The starting design was a nanobody against ThiS, a bacterial thiamine biosynthesis protein. Structures and binding effects alike came from a computer model's assessment of the interface, not from measurement.

Target sequence: MPTITVPLLLNGEKREIPAGTSIQGLLDMLRLPADRVAVECNRAIVRKEHWAETRIEAGWVLEIVTFVGGG

Starting nanobody: QVQLVESGGGVVQPGRSLRLSCAASGFVSSDDVDGWYRQAPGKQRELVAYIWLENGSTRYADSVKGRFTISRDNSKNTMYLQMNSLKPEDTAVYYCARIYFNSRARRYWGQGTQVTVSS

The predicted pose of the binder on its target:
């Protein structure tokens, strides 16, 4: 069943995602590996341990930074 | 400063209609979103409908699709929610919201207006 979406900014672009989507859920939808990204929500880093329980709400501004780890 | 004032709530019988209004003051940007939320007793506030100011595109929760219509009068900086075929499950406090993506305060709320649908 379709649900309402919520509007957000993701890396500066307007996006709409299903209401109730967690940060982890968003990363899964984007096929981004958890061990290679950092997530900033509304100018604050969200630690990986909180991604599954943090539900994205309308108006949030997310920055997902992919980094190349040497080790 | 943004101020949002809802009006139009009331007590109605099932099957009836109500029209909510949200008069807003303050700056408006084409990147913004206006929306309606509702909060039933004992439940979390939920997004019911929203409208993109840029192009007027609208979105609705499945529970209200086909019965509720969100609209805006840009000249009056006023948003509306036409609620038709009301059901007891629609009973809630309804809040309008303005979402600013490019400001320090991301989301502003009105004080809420009560809608009660009972037989």
């Amino acid at each position: 069943m379709p649900t309402i979406t919520v509007p957000l900014l993701l890396n500066g672009e307007k996006r709409e995602i299903p209401a109730g989507t967690s940060i982890q859920g968003l990363l899964d939808m984007l096929r981004l590996p958890a061990d290679r990204v950092a997530v900033e929500c509304n100018r604050a880093i969200v630690r990986k341990e909180h991604w599954a329980e943090t539900r994205i709400e309308a108006g949030w501004v997310l920055e997902i930074v992919t980094f190349v780890g040497g080790g | 400063q943004v101020q949002l004032v809802e009006s139009g709530g009331g007590v109605v019988q099932p099957g009836r209609s109500l029209r909510l209004s949200c008069a807003a003051s303050g700056f408006v940007s084409s990147d913004d979103v206006d929306g309606w939320y509702r909060q039933a007793p004992g439940k979390q506030r939920e997004l019911v409908a929203y409208i993109w100011l840029e192009n007027g595109s609208t979105r609705y929760a499945d529970s209200v699709k086909g019965r509720f219509t969100i609209s805006r009068d840009n000249s009056k900086n006023t948003m509306y929610l036409q609620m038709n075929s009301l059901k007891p499950e629609d009973t809630a406090v309804y809040y309008c919201a303005r979402i600013y993506f490019n400001s320090r305060a991301r989301r502003y709320w009105g004080q809420g207006t009560q809608v009660t649908v009972s037989s």

Residues are numbered sequentially along each chain, without an antibody scheme. The nanobody's CDR2 lay across the target's early strands, with Tyr50 on ThiS Ile4, Thr5 and Pro7, and Trp52 on ThiS Pro7, Lys14 and Glu16. Binder Asp31 and Glu54 formed salt bridges with the target's Lys14, as binder Arg59 did with its Glu16. In CDR3, Phe101 rested on ThiS Pro7, Leu8, Leu9 and Gly59, while Arg107 paired with ThiS Glu57. Each step was compared with the parent sequence, the best design up to that point.

## Step 1: Trp52Leu and Arg107Lys

Swapping in Trp52Leu and Arg107Lys decreased predicted affinity. Leucine only grazed the surface that tryptophan had covered and could not hydrogen-bond to ThiS Glu16. Lysine kept arginine's charge but lost its bonds to ThiS Glu57 and the Ala58 backbone. Binder Asp31 also let go of the target's Lys14, so several losses may have contributed.

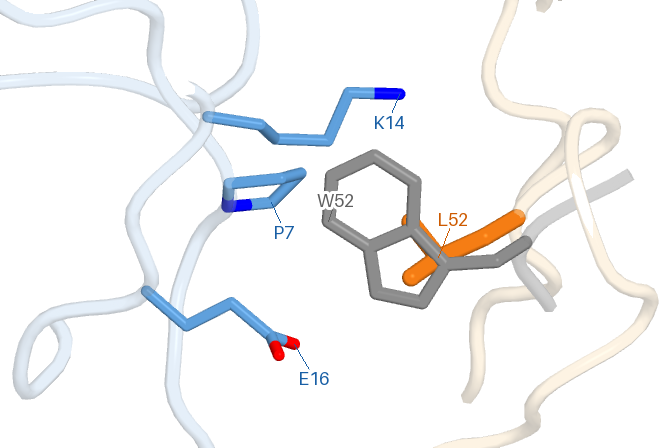
Trp52Leu beside ThiS Pro7, Lys14 and Glu16, with the old side chain gray, the new one orange and target residues blue. The close-ups each come from a single predicted structure, whose polar contacts are dashed; the text follows the consensus of the predictions, so the two can differ.

## Step 2: Tyr50His and Phe101Ser

With Tyr50His and Phe101Ser, predicted affinity decreased sharply, and the model could not place the nanobody reliably. Tyr50 had hydrogen-bonded to ThiS Thr5 and Glu16, which the shorter histidine might not reach. Serine offered little to replace a phenyl ring on a hydrophobic patch.

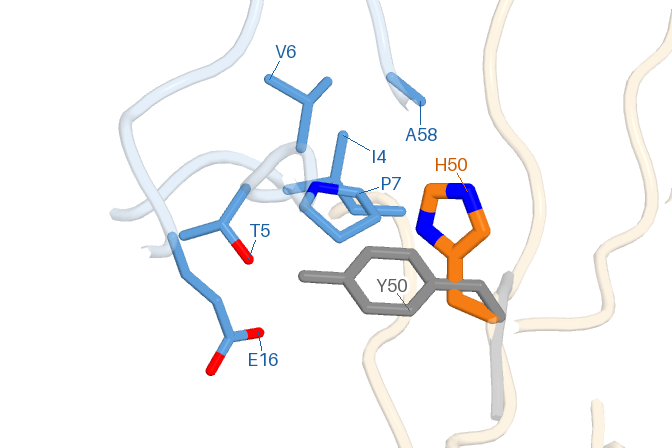
Tyr50His, overlaid on the parent pose, near ThiS Ile4, Thr5, Pro7 and Glu16.

## Step 3: Asn102Ile and Arg107Thr

Asn102Ile and Arg107Thr left predicted affinity about the same and were not kept. Isoleucine brushed ThiS Val61, where asparagine had made no steady contact. Threonine gave up the salt bridge to ThiS Glu57 and the hydrogen bond to its Ala58 backbone, suggesting that these were dispensable.

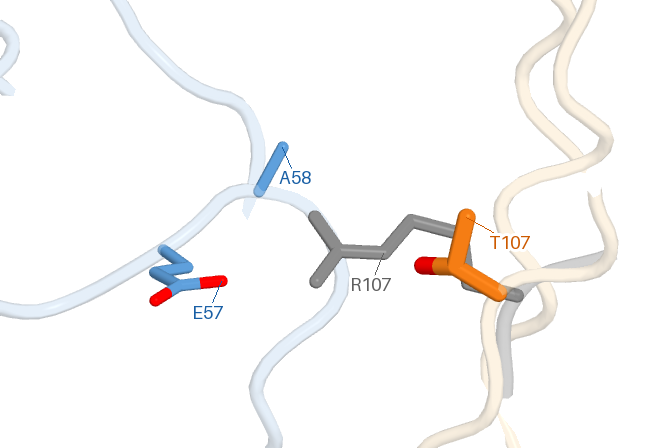
Arg107Thr beside ThiS Glu57 and Ala58.

## Step 4: Trp52Asn and Phe101Leu

Trp52Asn with Phe101Leu brought a large decrease in predicted affinity. No dependable pose emerged. Both swaps removed aromatic rings that had lain against ThiS Pro7 and its neighbours, and the smaller side chains probably covered that surface poorly.

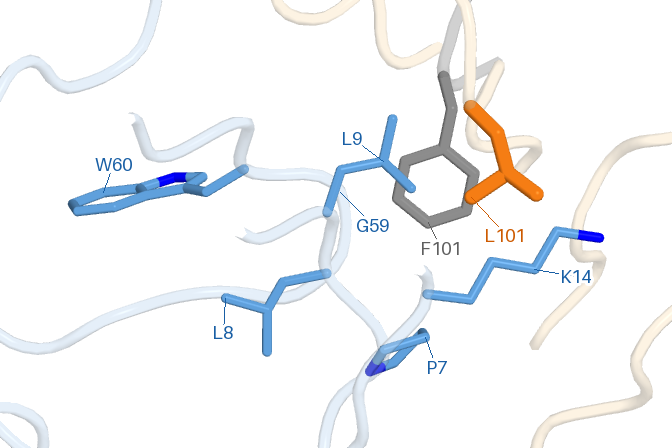
Phe101Leu, overlaid on the parent pose, near ThiS Pro7, Leu8, Leu9 and Gly59.

## Step 5: Asp31Glu and Tyr50Met

After Asp31Glu and Tyr50Met, predicted affinity decreased steeply, and the binding geometry became uncertain. Glutamate preserved the charge facing ThiS Lys14 on a longer side chain, while methionine lacked tyrosine's ring and hydroxyl. The latter was the bigger chemical change, but the pair could not show which swap mattered.

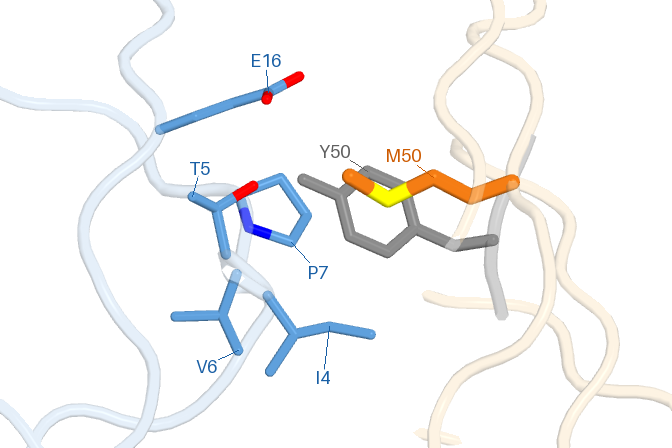
Tyr50Met with ThiS Ile4, Thr5, Val6, Pro7 and Glu16.

## Step 6: Trp52His and Arg59His

Introducing Trp52His and Arg59His greatly decreased predicted affinity and left no trustworthy pose. Both original residues had held ThiS Glu16, one by a hydrogen bond and the other by a salt bridge. Histidine, smaller than either and mostly neutral, was probably a poor substitute around this carboxylate.

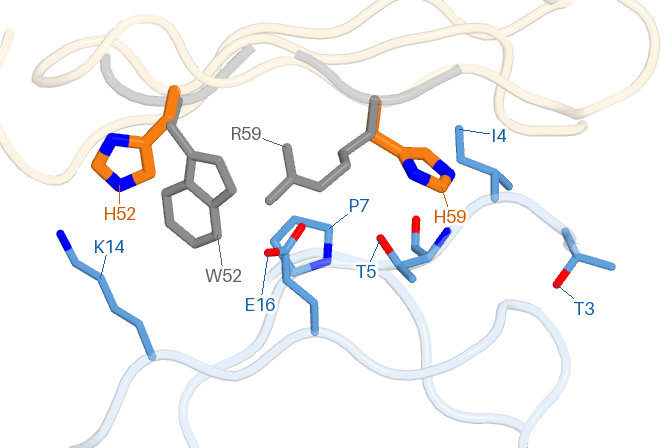
Trp52His and Arg59His, overlaid on the parent pose, near ThiS Thr5, Pro7, Lys14 and Glu16.

## Step 7: Asp31Tyr and Arg59Leu

For Asp31Tyr with Arg59Leu, the decrease in predicted affinity was large. The model settled on no convincing arrangement. Uncharged side chains could not sustain the salt bridges to ThiS Lys14 and Glu16, a plausible cause.

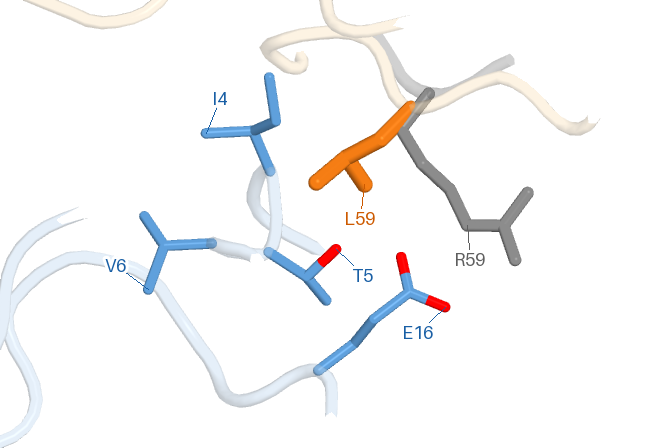
Arg59Leu, overlaid on the parent pose, near ThiS Ile4, Thr5, Val6 and Glu16.

## Step 8: Tyr100Lys and Arg107Thr

Tyr100Lys and Arg107Thr increased predicted affinity, and both entered the parent sequence. Lysine lightly touched ThiS Gly59, whereas tyrosine had lacked a steady partner. Threonine again shed arginine's bonds and only skimmed ThiS Ala58. These contacts did not explain the gain, and neither swap was tested alone.

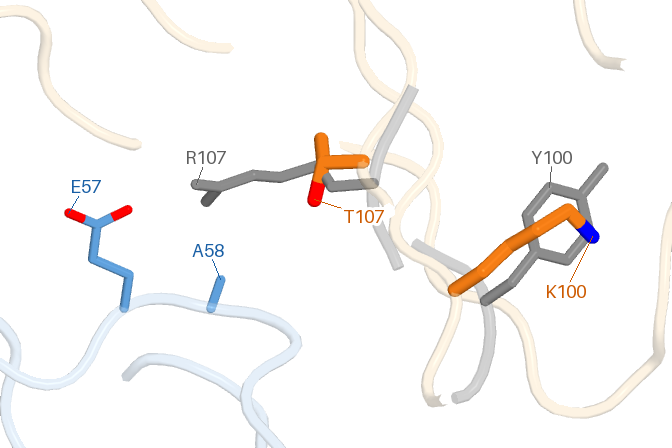
Arg107Thr and Tyr100Lys with ThiS Glu57 and Ala58.

## Step 9: Phe101Met and Ala105Ser

With Phe101Met and Ala105Ser, predicted affinity held roughly steady, so the parent sequence stayed. Methionine covered the same ThiS residues as phenylalanine (Pro7, Leu8, Leu9 and Gly59), suggesting that a flexible hydrophobic chain could serve there. Serine traded alanine's packing against ThiS Asn42 for hydrogen bonds to that residue and the target's Gly59 backbone.

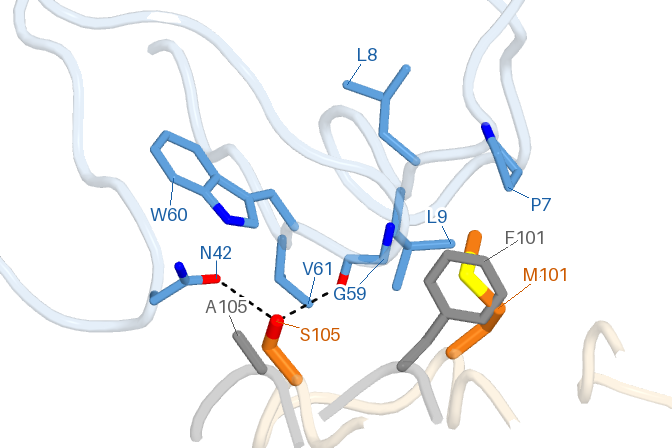
Phe101Met and Ala105Ser with ThiS Pro7, Leu8, Leu9, Asn42 and Gly59.

## Step 10: Arg59His and Ser103Glu

Arg59His together with Ser103Glu decreased predicted affinity. Histidine still leaned on ThiS Glu16 but formed no salt bridge, and binder Tyr50 lost its hydrogen bond to the same glutamate. Glu103 lost serine's contact with ThiS Arg43, despite their opposite charges. A looser hold on the target's Glu16 was a likely contributor.

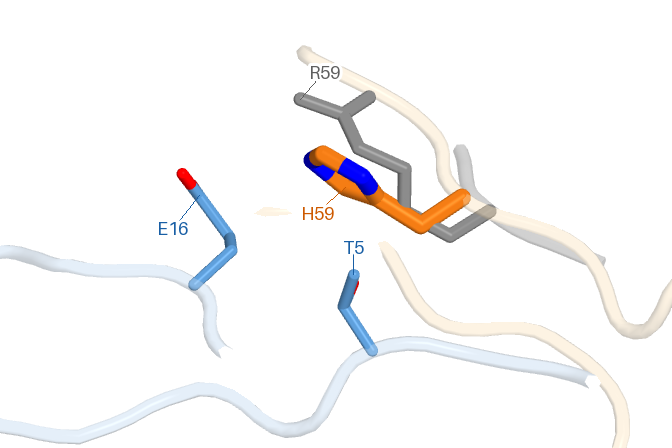
Arg59His beside ThiS Thr5 and Glu16.

## Step 11: Arg59Tyr and Asn102Tyr

The swaps Arg59Tyr and Asn102Tyr sharply decreased predicted affinity, leaving the nanobody's placement unresolved. Asn102 had only brushed ThiS Val61, whereas Arg59 had paired with ThiS Glu16. Losing the charge was the likelier explanation, though harm from Tyr102 could not be excluded.

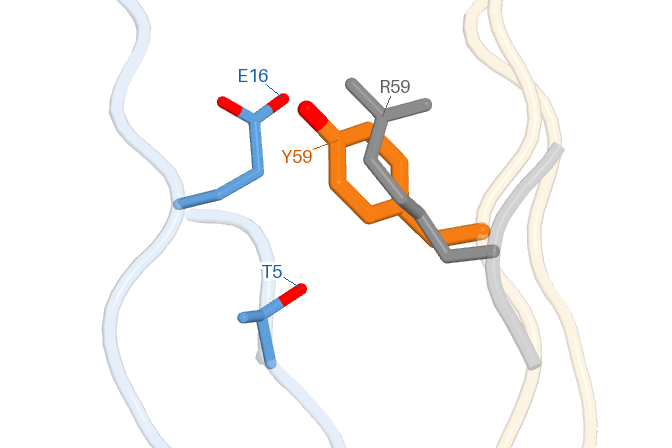
Arg59Tyr beside ThiS Thr5 and Glu16.

## Step 12: Arg59Ser and Phe101Tyr

Under Arg59Ser and Phe101Tyr, predicted affinity decreased greatly, with no reliable complex to inspect. Short, neutral serine could not replace the salt bridge to ThiS Glu16. Tyrosine also added a polar hydroxyl to the ring that had sat against ThiS Leu8 and Leu9. Either could have hurt.

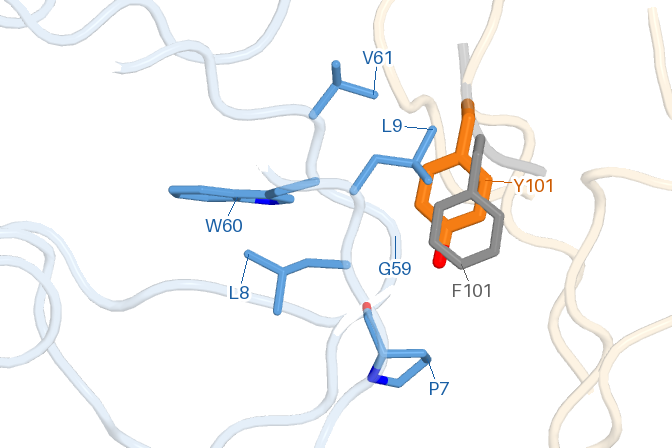
Phe101Tyr with ThiS Pro7, Leu8, Leu9 and Gly59.

## Step 13: Ser103Leu and Thr107Phe

Ser103Leu and Thr107Phe led to a decrease in predicted affinity. Phenylalanine sat more fully against ThiS Ala58 than threonine had, while leucine lost serine's contact with ThiS Arg43. Added hydrophobic bulk did not pay off, although the contacts left the cause unclear.

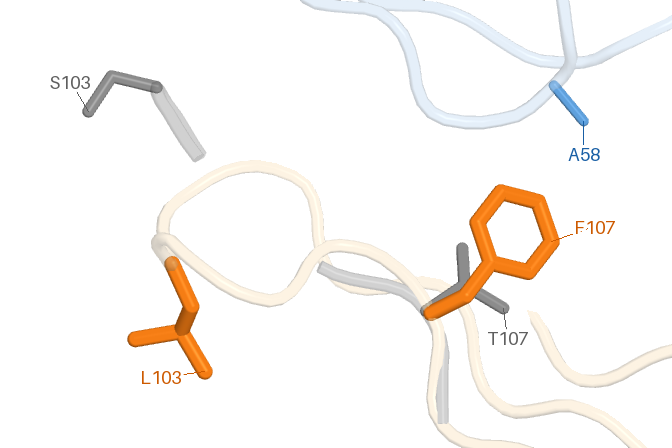
Ser103Leu and Thr107Phe with ThiS Ala58, the parent overlaid on the variant's pose.

## Step 14: Asn102Phe and Ser103Pro

With Asn102Phe and Ser103Pro, predicted affinity increased, and this variant became the parent sequence. Phenylalanine settled against ThiS Leu9, replacing asparagine's faint contact with ThiS Val61. Proline made no steady contact, and binder Arg104 took serine's place against the target's Arg43 despite their like charges. Binder Phe101 left ThiS Pro7 and gained ThiS Val61. New hydrophobic packing, a stiffer loop or both may have been responsible.

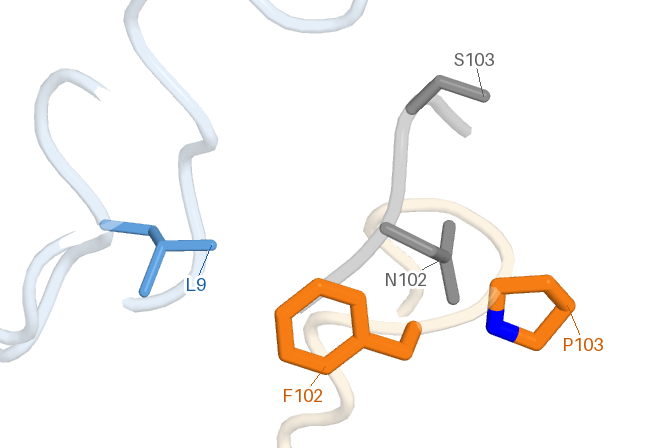
Ser103Pro and Asn102Phe with ThiS Leu9, the parent overlaid on the variant's pose.

## Step 15: Phe101Met and Ala105Ser

Applied to the updated parent sequence, Phe101Met and Ala105Ser left predicted affinity essentially unchanged and were not adopted. Methionine retained ThiS Leu8, Leu9 and Gly59, but both positions lost ThiS Val61. Serine also left the target's Asn42 and hydrogen-bonded to its Gly59 backbone. Elsewhere, binder Trp52 lost its bond to ThiS Glu16, and binder Ala61 came off ThiS Ile4. The contacts did not explain why these losses cost so little.

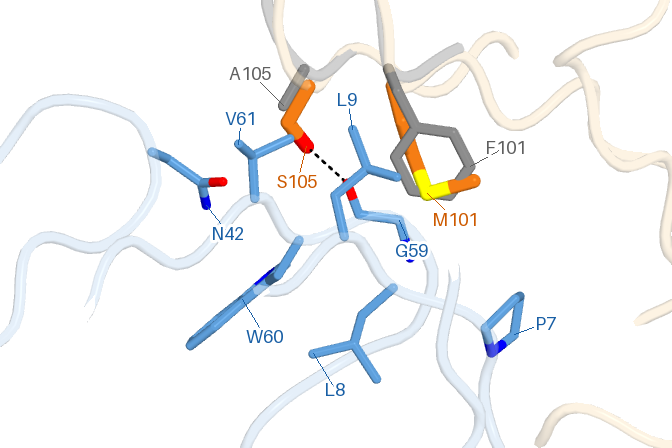
Phe101Met and Ala105Ser with ThiS Leu8, Leu9, Asn42, Gly59 and Val61.

## Step 16: Tyr50Gln and Trp52Tyr

Tyr50Gln and Trp52Tyr decreased predicted affinity by a wide margin, and the pose was indeterminate. The original rings had covered ThiS Ile4 through Pro7, Lys14 and Glu16. Both replacements could still donate hydrogen bonds, so size and shape probably mattered too.

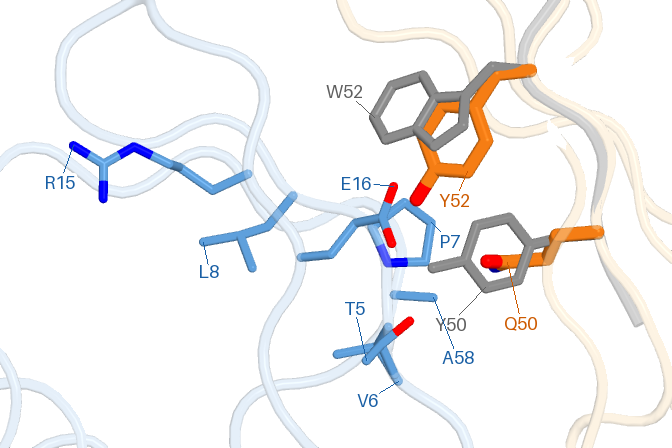
Tyr50Gln and Trp52Tyr, overlaid on the parent pose, near ThiS Thr5, Val6, Pro7 and Glu16.

## The best variant and what the predictions favored

The step 14 variant ranked highest, with predicted affinity far above that of the start and a confidently modelled interface. It carried Tyr100Lys, Asn102Phe, Ser103Pro and Arg107Thr.

Final nanobody: QVQLVESGGGVVQPGRSLRLSCAASGFVSSDDVDGWYRQAPGKQRELVAYIWLENGSTRYADSVKGRFTISRDNSKNTMYLQMNSLKPEDTAVYYCARIKFFPRARTYWGQGTQVTVSS

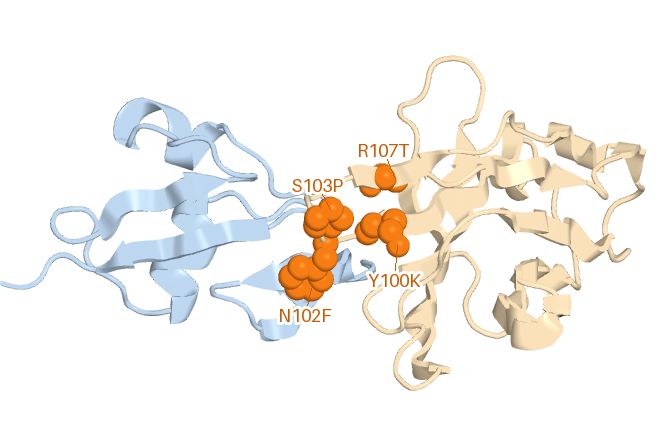
The whole final complex, with ThiS pale blue, the nanobody pale orange and side chains that differ from the start as orange spheres.

The predictions favored large aromatics able to hydrogen-bond, Tyr50 and Trp52, over the target's strands around Pro7 and Glu16. They also favored complementary charges: binder Arg59 facing ThiS Glu16, and acidic Asp31 and Glu54 facing ThiS Lys14, though Glu54 was never varied. Every variant altering binder position 31, 50, 52 or 59 had lower predicted affinity, so replacing these residues looked best avoided, even if paired swaps obscured their individual contributions.

CDR3 allowed more freedom. The model favored hydrophobic side chains around ThiS Leu9, with phenylalanine or methionine at binder position 101, and Phe102 accompanied by Pro103. It preferred Lys100 paired with Thr107, accepted alanine or serine at 105, and did not need the salt bridge to ThiS Glu57. It disfavored adding hydrophobic bulk through Leu103 and Phe107 together.